# Substitutions in a minibinder against ureidoglycolate lyase

The target is ureidoglycolate lyase from Hyphomicrobiales.

Target sequence: MDGKLIEIKPLESNKIAHLADVIELSDQPSFLINKGMCGRHHDLAKLEFTGKDARPIISIAESKFFELPWELNFMERHPLGSQAFIPTSDQPFLIVVAEDKNGSPDKPMAFITNGVQGINYHRNTWHGILYPLKLDQNFIIFDRDGAGSNLEEHFFENPYRLSLS

Starting binder sequence: MSLAERFRRAFEAAAAFLRRHGANSEREARQRTRFLERSLAEGNERAVYGLFDRMVYAAQQFSRRLGEELERLLRRYL

The predicted pose of the binder on its target:
């Protein structure tokens, strides 16, 4: 039973770098542009759009918030493209990811963002749905449109429970 | 007909729809069936509607039209 409890921790990019990119400002920009008026934080996300008729698209998710603890019944992944979620507010949201184990997600990991972080799930990364936490939030989505099957889902036999503390 | 029987019939139709379009592998079908039966045994209607939403989403990944078609199909049972 305790193996089904997932503690939500602060998001740290180095812990999930093989699964996703955390989109955030660094201490210093990569370089200055516009005669020093703009600091560019360059190339923060590994974007992929593969398969027949693949193209990048931009969408907006208008999402209601979620209350914790949350029952995690399934995870998903997109075999043909990466998927970025960029918040339009400074409120936290939940990141849920898992390692792949023989075509299924292993034990999930859960993280809470700090209000200034976006996420790009790498192609084929197991992840949860969009989980805004305090208030309804809008997100810019940058992902794939095209032909072919771009969704795999996994429903856990027994759900996990996600909670703070 | 009981609500549970209506849910099972809706699920069977949706699952067949997804299979015809390559959106319901054998593994996915087993997992979705287990989730449905657990949700029905617990009387958890919200979870059952959540499952149907995910199946519509799976169809939408092929095209907007397929998602709409599956939504209409489900309405015939529910």
């Amino acid at each position: 039973m305790d193996g089904k409890l997932i503690e939500i921790k602060p998001l740290e990019s180095n812990k999930i770098a093989h699964l996703a990119d955390v989109i955030e400002l660094s201490d210093q920009p990569s370089f200055l542009i516009n005669k020093g008026m703009c600091g560019r934080h360059h190339d923060l996300a590994k974007l992929e759009f593969t398969g027949k008729d693949a193209r990048p698209i931009i969408s907006i998710a208008e999402s209601k918030f979620f209350e914790l603890p949350w029952e995690l019944n399934f995870m998903e992944r997109h075999p043909l493209g990466s998927q970025a979620f960029i918040p339009t507010s400074d409120q936290p949201f939940l990141i849920v990811v898992a390692e792949d184990k023989n075509g299924s997600p292993d034990k999930p990991m859960a993280f809470i963002t700090n209000g200034v972080q976006g996420i790009n799930y790498h192609r084929n990364t197991w992840h949860g749905i969009l989980y805004p936490l305090k208030l309804d939030q809008n997100f810019i989505i940058f992902d794939r449109d095209g032909a072919g099957s771009n969704l795999e889902e996994h429903f856990f036999e027994n759900p996990y429970r996600l909670s703070l503390s | 007909m009981s609500l549970a029987e209506r849910f099972r019939r809706a699920f069977e139709a949706a699952a067949a729809f997804l299979r015809r379009h390559g959106a319901n592998s054998e593994r996915e079908a087993r997992q979705r069936t287990r989730f449905l039966e657990r949700s029905l045994a617990e009387g958890n209607e919200r979870a059952v509607y959540g499952l149907f939403d995910r199946m519509v989403y799976a169809a939408q990944q092929f095209s907007r039209r397929l998602g709409e078609e599956l939504e209409r199909l489900l309405r015939r049972y529910l």

All structures and effects on binding described here are computed predictions, and none has been measured.

## Helix 3 and the target's acidic patch

The first candidate carries Met55Ala, in helix 3 of the binder, where the methionine makes no lasting contact with the target. It ranks higher than the starting design and becomes the incumbent. Alanine does not reach the target either, and the binder's neighboring Arg54 loses its contact with target Phe155. The contacts do not explain the gain, though a small, helix-favoring residue may suit the binder's own fold.

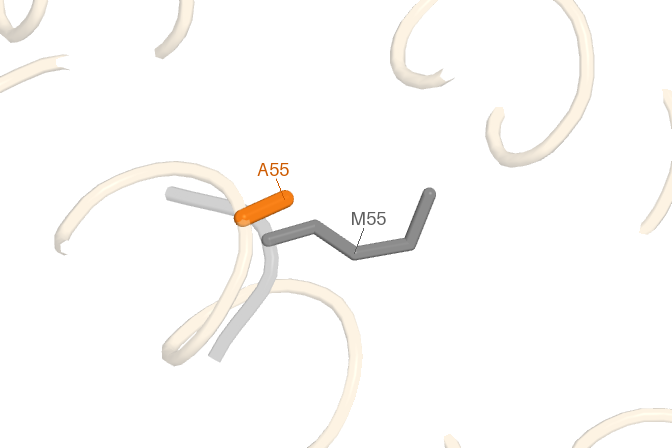
Close-up of Met55Ala with the old side chain gray and the new one orange; target residues, blue in close-ups, are too distant to appear here. The close-ups each come from a single predicted structure, whose polar contacts are dashed; the text goes by what most predictions agree on, which may be fewer bonds.

Arg54Asn replaces an arginine that lies against target Phe74 and Glu153 and forms salt bridges with Glu76 and Glu153. The candidate is predicted to bind far worse than the incumbent. Asparagine touches target Phe74, Glu153 and Phe155 and hydrogen-bonds to Glu153, while binder Arg38 picks up target Pro159. The salt bridges are gone, however, and a short, neutral amide is probably a poor partner for this acidic patch.

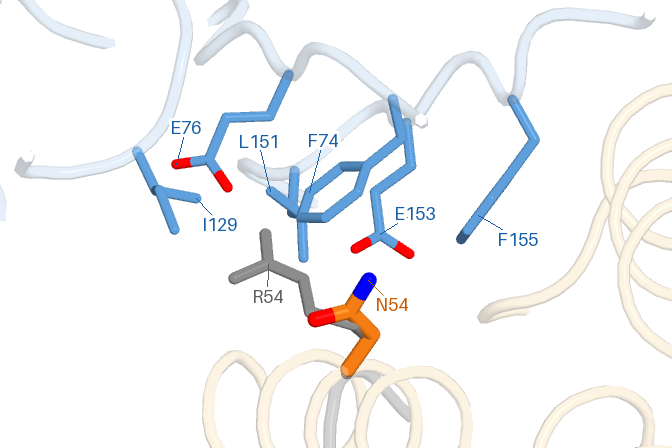
Arg54Asn among target Phe74, Glu76, Glu153 and Phe155.

## Helix 2 along target Glu153 to Glu157

Arg34Leu changes a helix 2 residue that rests against target Glu157. This candidate ranks lower and is set aside. Leucine still touches Glu157, and binder Arg38 and Arg54 gain contacts with target Pro159 and Phe155, respectively. A plausible cost is the exchange of a positive side chain for a hydrophobic one beside a carboxylate.

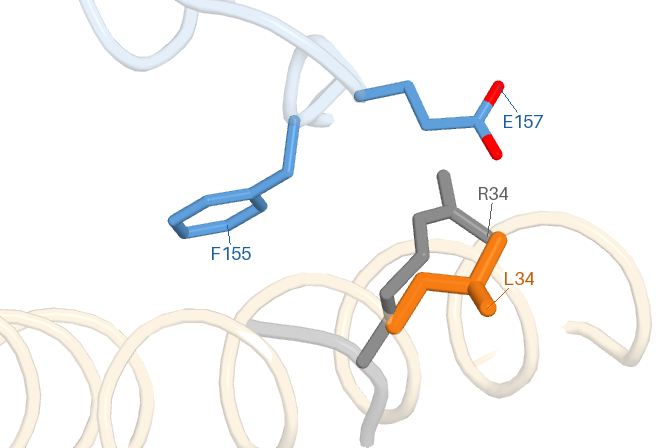
Arg34Leu beside target Phe155 and Glu157.

Arg32Lys alters a residue that forms a salt bridge with target Glu153 and leans on Phe155. The substitution is predicted to be beneficial, and it joins Met55Ala in the incumbent. Lysine preserves those interactions and also settles against Glu153. Its slimmer end may fit here more easily than arginine's broad guanidinium group while supplying the same charge.

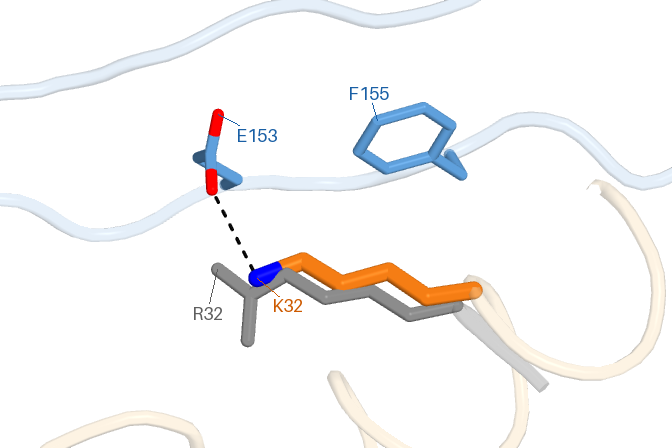
Arg32Lys with target Glu153 and Phe155.

## The target's Ser149 loop and the binder's outer surface

Arg46Glu/Gln61Asn/Phe62Val/Glu71Gln spans helices 3 and 4. Binder Gln61 touches target Leu151 and binder Phe62 touches target Ser149, whereas Arg46 and Glu71 have no stable partner on the target. The candidate ranks about level with the incumbent and is not kept. Asn61 contacts target Asn150 and Leu151, with a hydrogen bond between its backbone and that of Asn150. Val62 still meets Ser149, and the other new side chains stay out of the interface. Each change may matter little, or their effects may cancel.

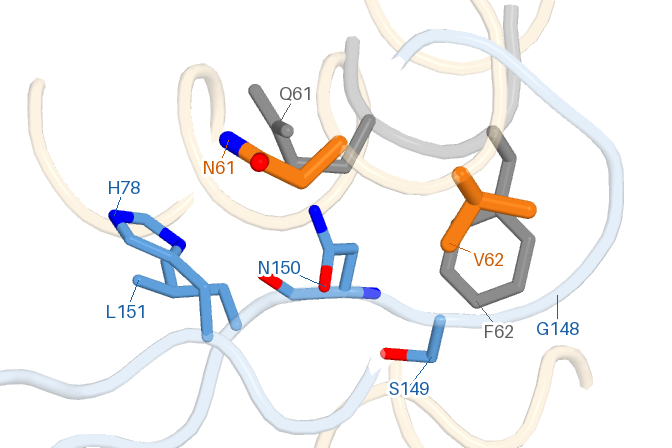
Gln61Asn and Phe62Val near target His78, Ser149, Asn150 and Leu151.

Arg20Glu reverses a charge in helix 1, at a position with no persistent target contact. The predicted effect is neutral, so the incumbent stands. Glutamate finds no partner either, which probably explains why the sign of the charge matters so little.

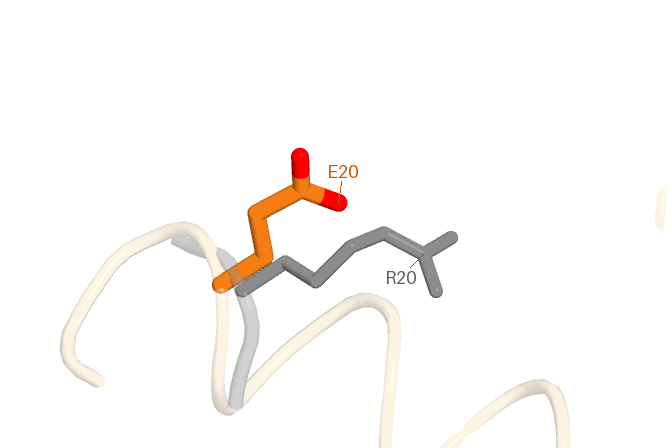
Arg20Glu, with no target residue near enough to draw.

## Between target Glu76 and Glu153

Arg54Asn comes up again, now in the binder carrying Lys32. The arginine still bridges target Glu76 and Glu153 and lies against Phe74. Once more the candidate ranks far lower. Asparagine holds only Glu153, through close contact and a hydrogen bond. Elsewhere, binder Tyr57 reaches target His78, binder Gln61 hydrogen-bonds to target Asn150, and binder Glu28 sits near the similarly charged target Glu153. Losing the arginine's salt bridges is common to both asparagine candidates and is a likely cause.

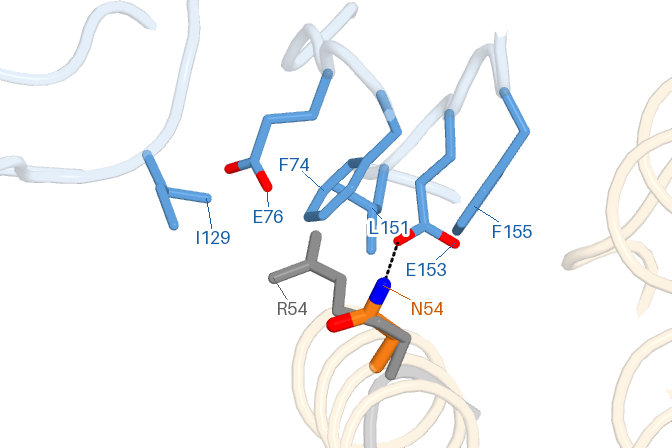
Arg54Asn with target Phe74, Glu76, Leu151 and Glu153.

Arg54Lys puts a different basic residue in place of the arginine that pairs with those target glutamates. It is predicted to bind far worse, and Arg54 stays. Yet lysine retains the salt bridges to Glu76 and Glu153, touches Phe74 and adds Phe155, so the contacts alone do not account for the drop. Positive charge appears insufficient. Arginine's longer reach and flat guanidinium, which donates hydrogen bonds in several directions, may provide a geometry that neither lysine nor asparagine can match.

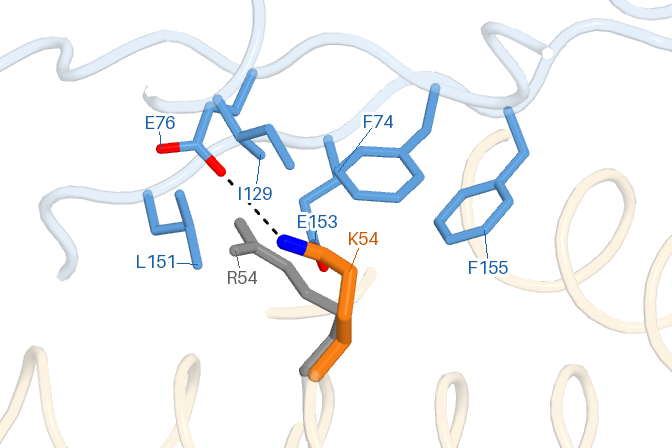
Arg54Lys among target Phe74, Glu76, Glu153 and Phe155.

## From the target's Ser149 loop into the Glu153 strand

Phe62Val, now on its own, shrinks the side chain that meets target Ser149. The ranking is essentially unchanged, and the incumbent keeps Phe62. Valine makes the same contact, suggesting that this small polar residue has no particular need for an aromatic partner.

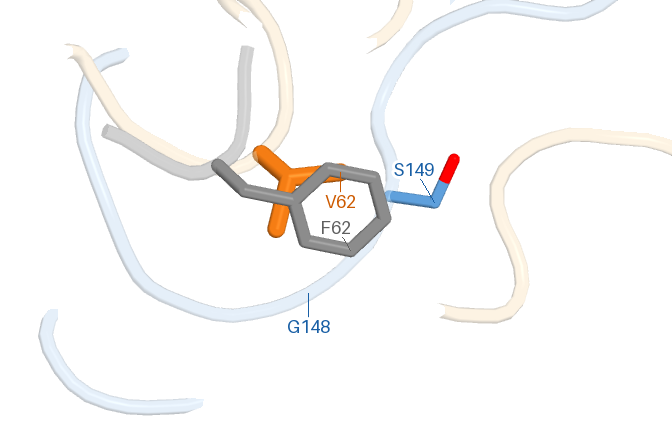
Phe62Val next to target Gly148 and Ser149.

Glu28Met replaces a helix 2 glutamate that hydrogen-bonds to the backbone of target Glu153. It is predicted to be deleterious and is dropped. Methionine lies against Glu153 without that bond, and binder Lys32 loses its close packing with the same residue. The carboxylate probably earns its place by accepting a backbone hydrogen bond, even in these acidic surroundings.

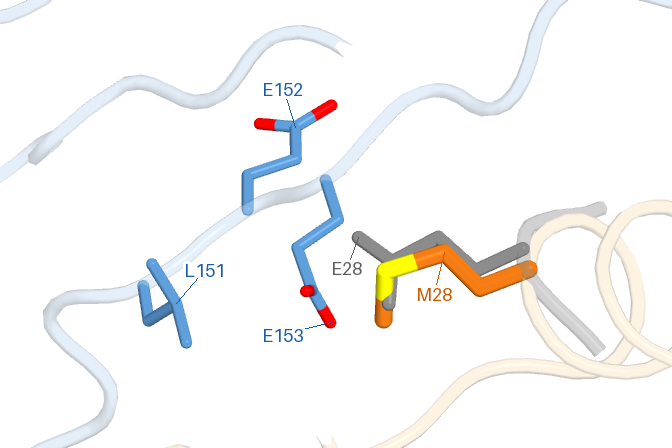
Glu28Met alongside target Leu151, Glu152 and Glu153.

Lys32Val exchanges the lysine that lies across target Glu153 and Phe155 and pairs with the glutamate's charge. The candidate ranks far worse than the incumbent. Valine retains only the Phe155 contact. Since both arginine and lysine form the salt bridge, its loss is the likely reason, and valine's weak helix preference may add to the cost.

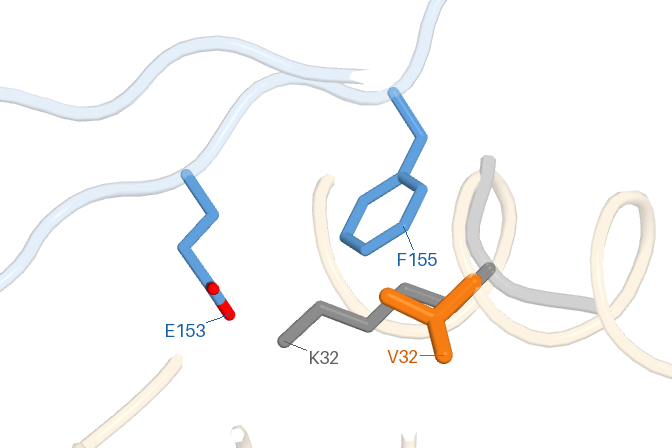
Lys32Val facing target Glu153 and Phe155.

Arg27Pro/Lys32Arg/Arg34Glu/Arg54Leu changes basic residues in helices 2 and 3. In the incumbent, Arg27 hydrogen-bonds to target Ser104, Lys32 pairs with target Glu153, Arg34 grazes target Glu157, and Arg54 bridges target Glu76 and Glu153. Predicted binding is far worse, and none of the changes is kept. The candidate cannot be placed reliably on the target, so its contacts are unknown. Leucine at the acidic patch, glutamate near Glu157 and proline in a helix could all hurt, but their effects cannot be separated.

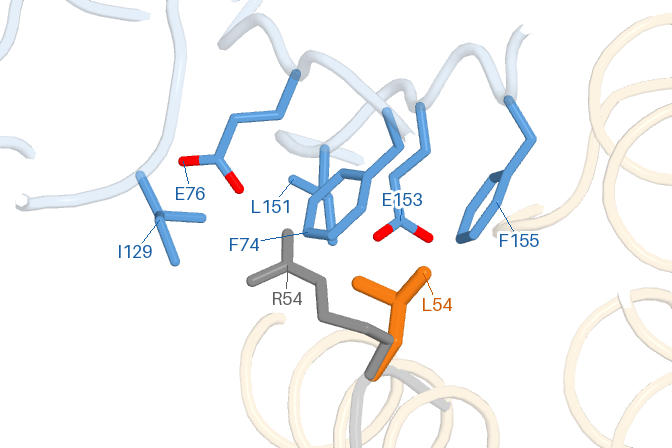
Arg54Leu, with the candidate overlaid on the earlier design's pose, near target Phe74, Glu76 and Glu153.

## Helix 3 near target His78 and Asn150

Gln60Tyr places an aromatic ring where the glutamine has no sustained contact with the target. The substitution is predicted to be neutral and is not adopted. Tyrosine also stays out of the interface. Binder Tyr57 and Ala58 gain contacts with target His78 and Leu151, respectively, while binder Glu28 comes close to the negative charge of target Glu153. These shifts seem to bring no net benefit.

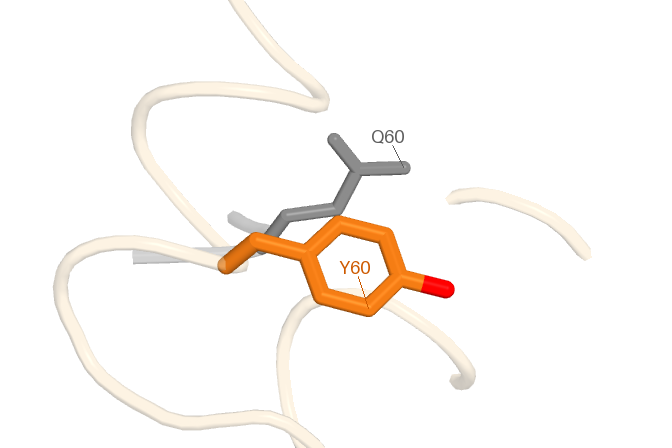
Gln60Tyr, with no target residue within drawing distance.

Gln61Arg lengthens and charges a side chain that rests on target Leu151. This candidate ranks about the same, leaving the incumbent in place. Arginine only brushes target His78, Gln83, Asp143, Arg144 and Asn150. It forms no salt bridge with Asp143, which may be why the added charge brings nothing.

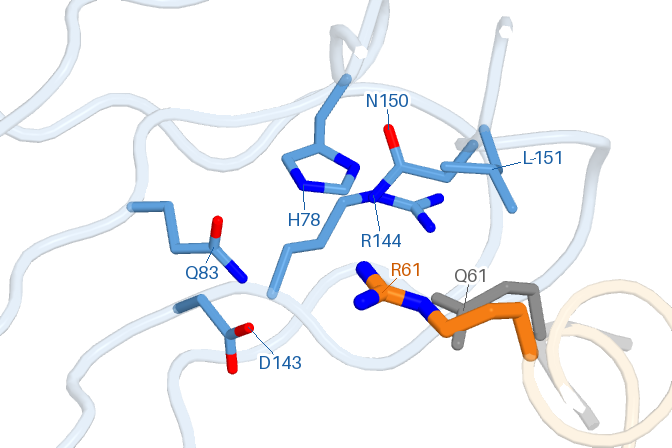
Gln61Arg near target His78, Gln83, Asp143, Arg144, Asn150 and Leu151.

In Gln60Tyr/Phe62Val/Glu71Gln/Tyr77Glu, the only replaced residue in steady contact with the target is Phe62, at Ser149; Glu71 and Tyr77 belong to binder helix 4. The combination ranks higher and is carried forward whole as the incumbent. Val62 keeps the Ser149 contact, and the other new side chains remain unengaged. Binder Tyr57 now touches target His78 and hydrogen-bonds to Gln83, and binder Gln61 forms a main-chain hydrogen bond with the backbone of target Asn150.

Helix 3 may therefore sit better against the target, but no single substitution can take the credit. Gln60Tyr and Phe62Val are each neutral alone, and neither Glu71Gln nor Tyr77Glu is tested in isolation.

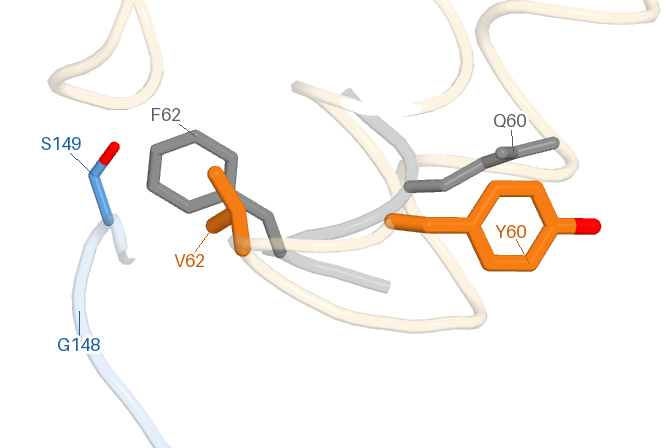
Phe62Val and Gln60Tyr, with target Gly148 and Ser149.

## The contact at target His154 and the binder's periphery

Gly22Gln/Ala23Pro/Gln31Thr/Tyr57Pro alters a binder loop and both contacting helices. Gly22 and Ala23 skim target Ser149. Gln31 lies against target His154 and Phe155, hydrogen-bonding to the histidine and to the Phe155 backbone. Tyr57 touches target His78 and Leu151 and hydrogen-bonds to Gln83. The candidate ranks far lower and is discarded. No dependable model of its complex emerges. Threonine may be too short to reproduce the glutamine's bonds, and Pro57 removes the ring and could distort helix 3, but the loss cannot be assigned to any one change.

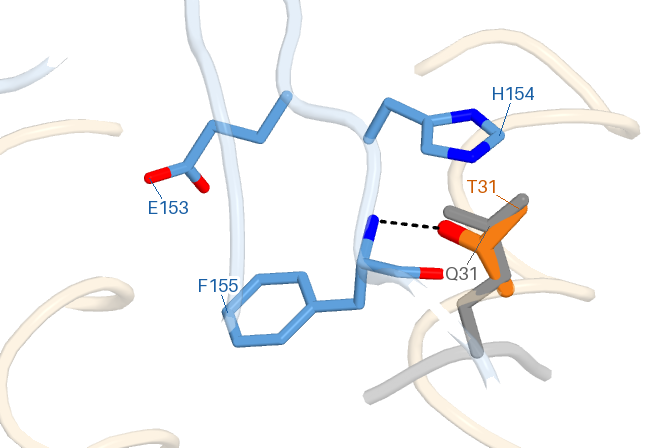
Gln31Thr beside target Glu153, His154 and Phe155.

Arg75Glu reverses a charge in helix 4, where the arginine has no regular target partner. Predicted binding is about the same, and the incumbent is retained. Glutamate is equally uninvolved, consistent with a tolerant position outside the interface.

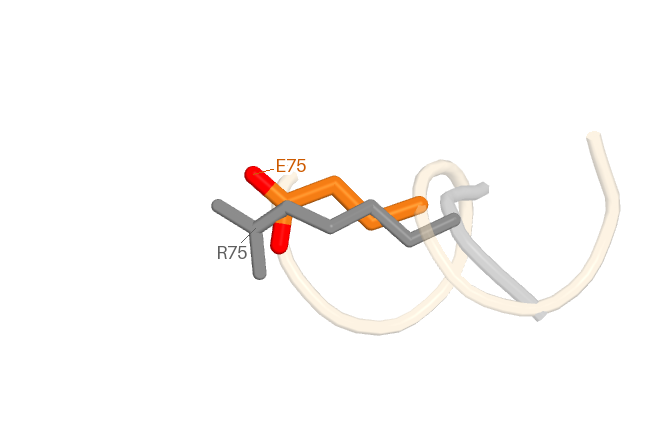
Arg75Glu, with no target residue close enough to show.

## The interface as a whole

The best design carries Arg32Lys/Met55Ala/Gln60Tyr/Phe62Val/Glu71Gln/Tyr77Glu. It ranks far higher than the starting binder, and its interface is predicted with confidence.

Final binder sequence: MSLAERFRRAFEAAAAFLRRHGANSEREARQKTRFLERSLAEGNERAVYGLFDRAVYAAYQVSRRLGEELQRLLRREL

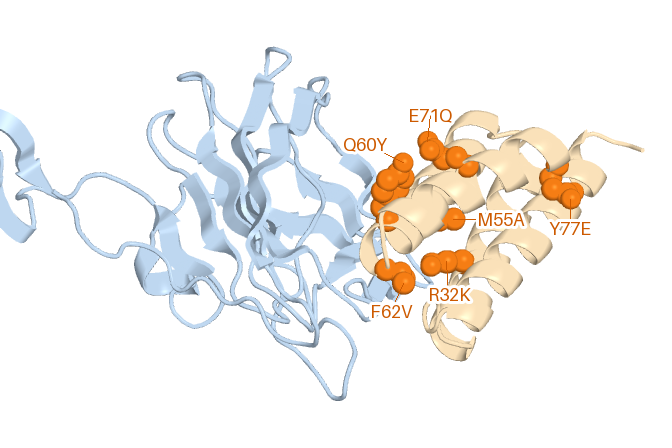
The final complex, with the target pale blue, the binder pale orange and the side chains that differ from the start as orange spheres.

The predictions favor a binder that lays helices 2 and 3 against the target from Ser149 to Glu157 and meets its glutamates with suitably shaped positive side chains. Binder position 54 calls for arginine, bridging target Glu76 and Glu153 beside Phe74. Position 32 also pairs with Glu153, but there lysine is preferred to arginine, so the same conservative swap has opposite effects at the two sites. At position 34, near target Glu157, arginine is favored over leucine.

Hydrogen bonds to the target backbone accompany these charges. Binder Glu28 bonds to Glu153 and ranks better than methionine, while binder Gln31, Arg38 and Gln61 bond to target Phe155, Glu157 and Asn150, respectively. In the model, binder Phe35 and Leu51 cover target Phe155, binder Tyr57 engages target His78, Gln83 and Leu151, and binder Arg27 bonds to target Ser104. Their individual worth is untested, as is that of Gln31 and Arg38.

Binder positions 20, 60, 61, 62 and 75 tolerate the substitutions tried, and alanine at 55 shows that a predicted gain can arise without direct contact. The predictions argue against replacing Arg54, even with lysine, and against trading the charged residues at 28, 32 or 34 for hydrophobic ones. Prolines in the contacting helices are also best avoided, although that evidence comes only from combined substitutions.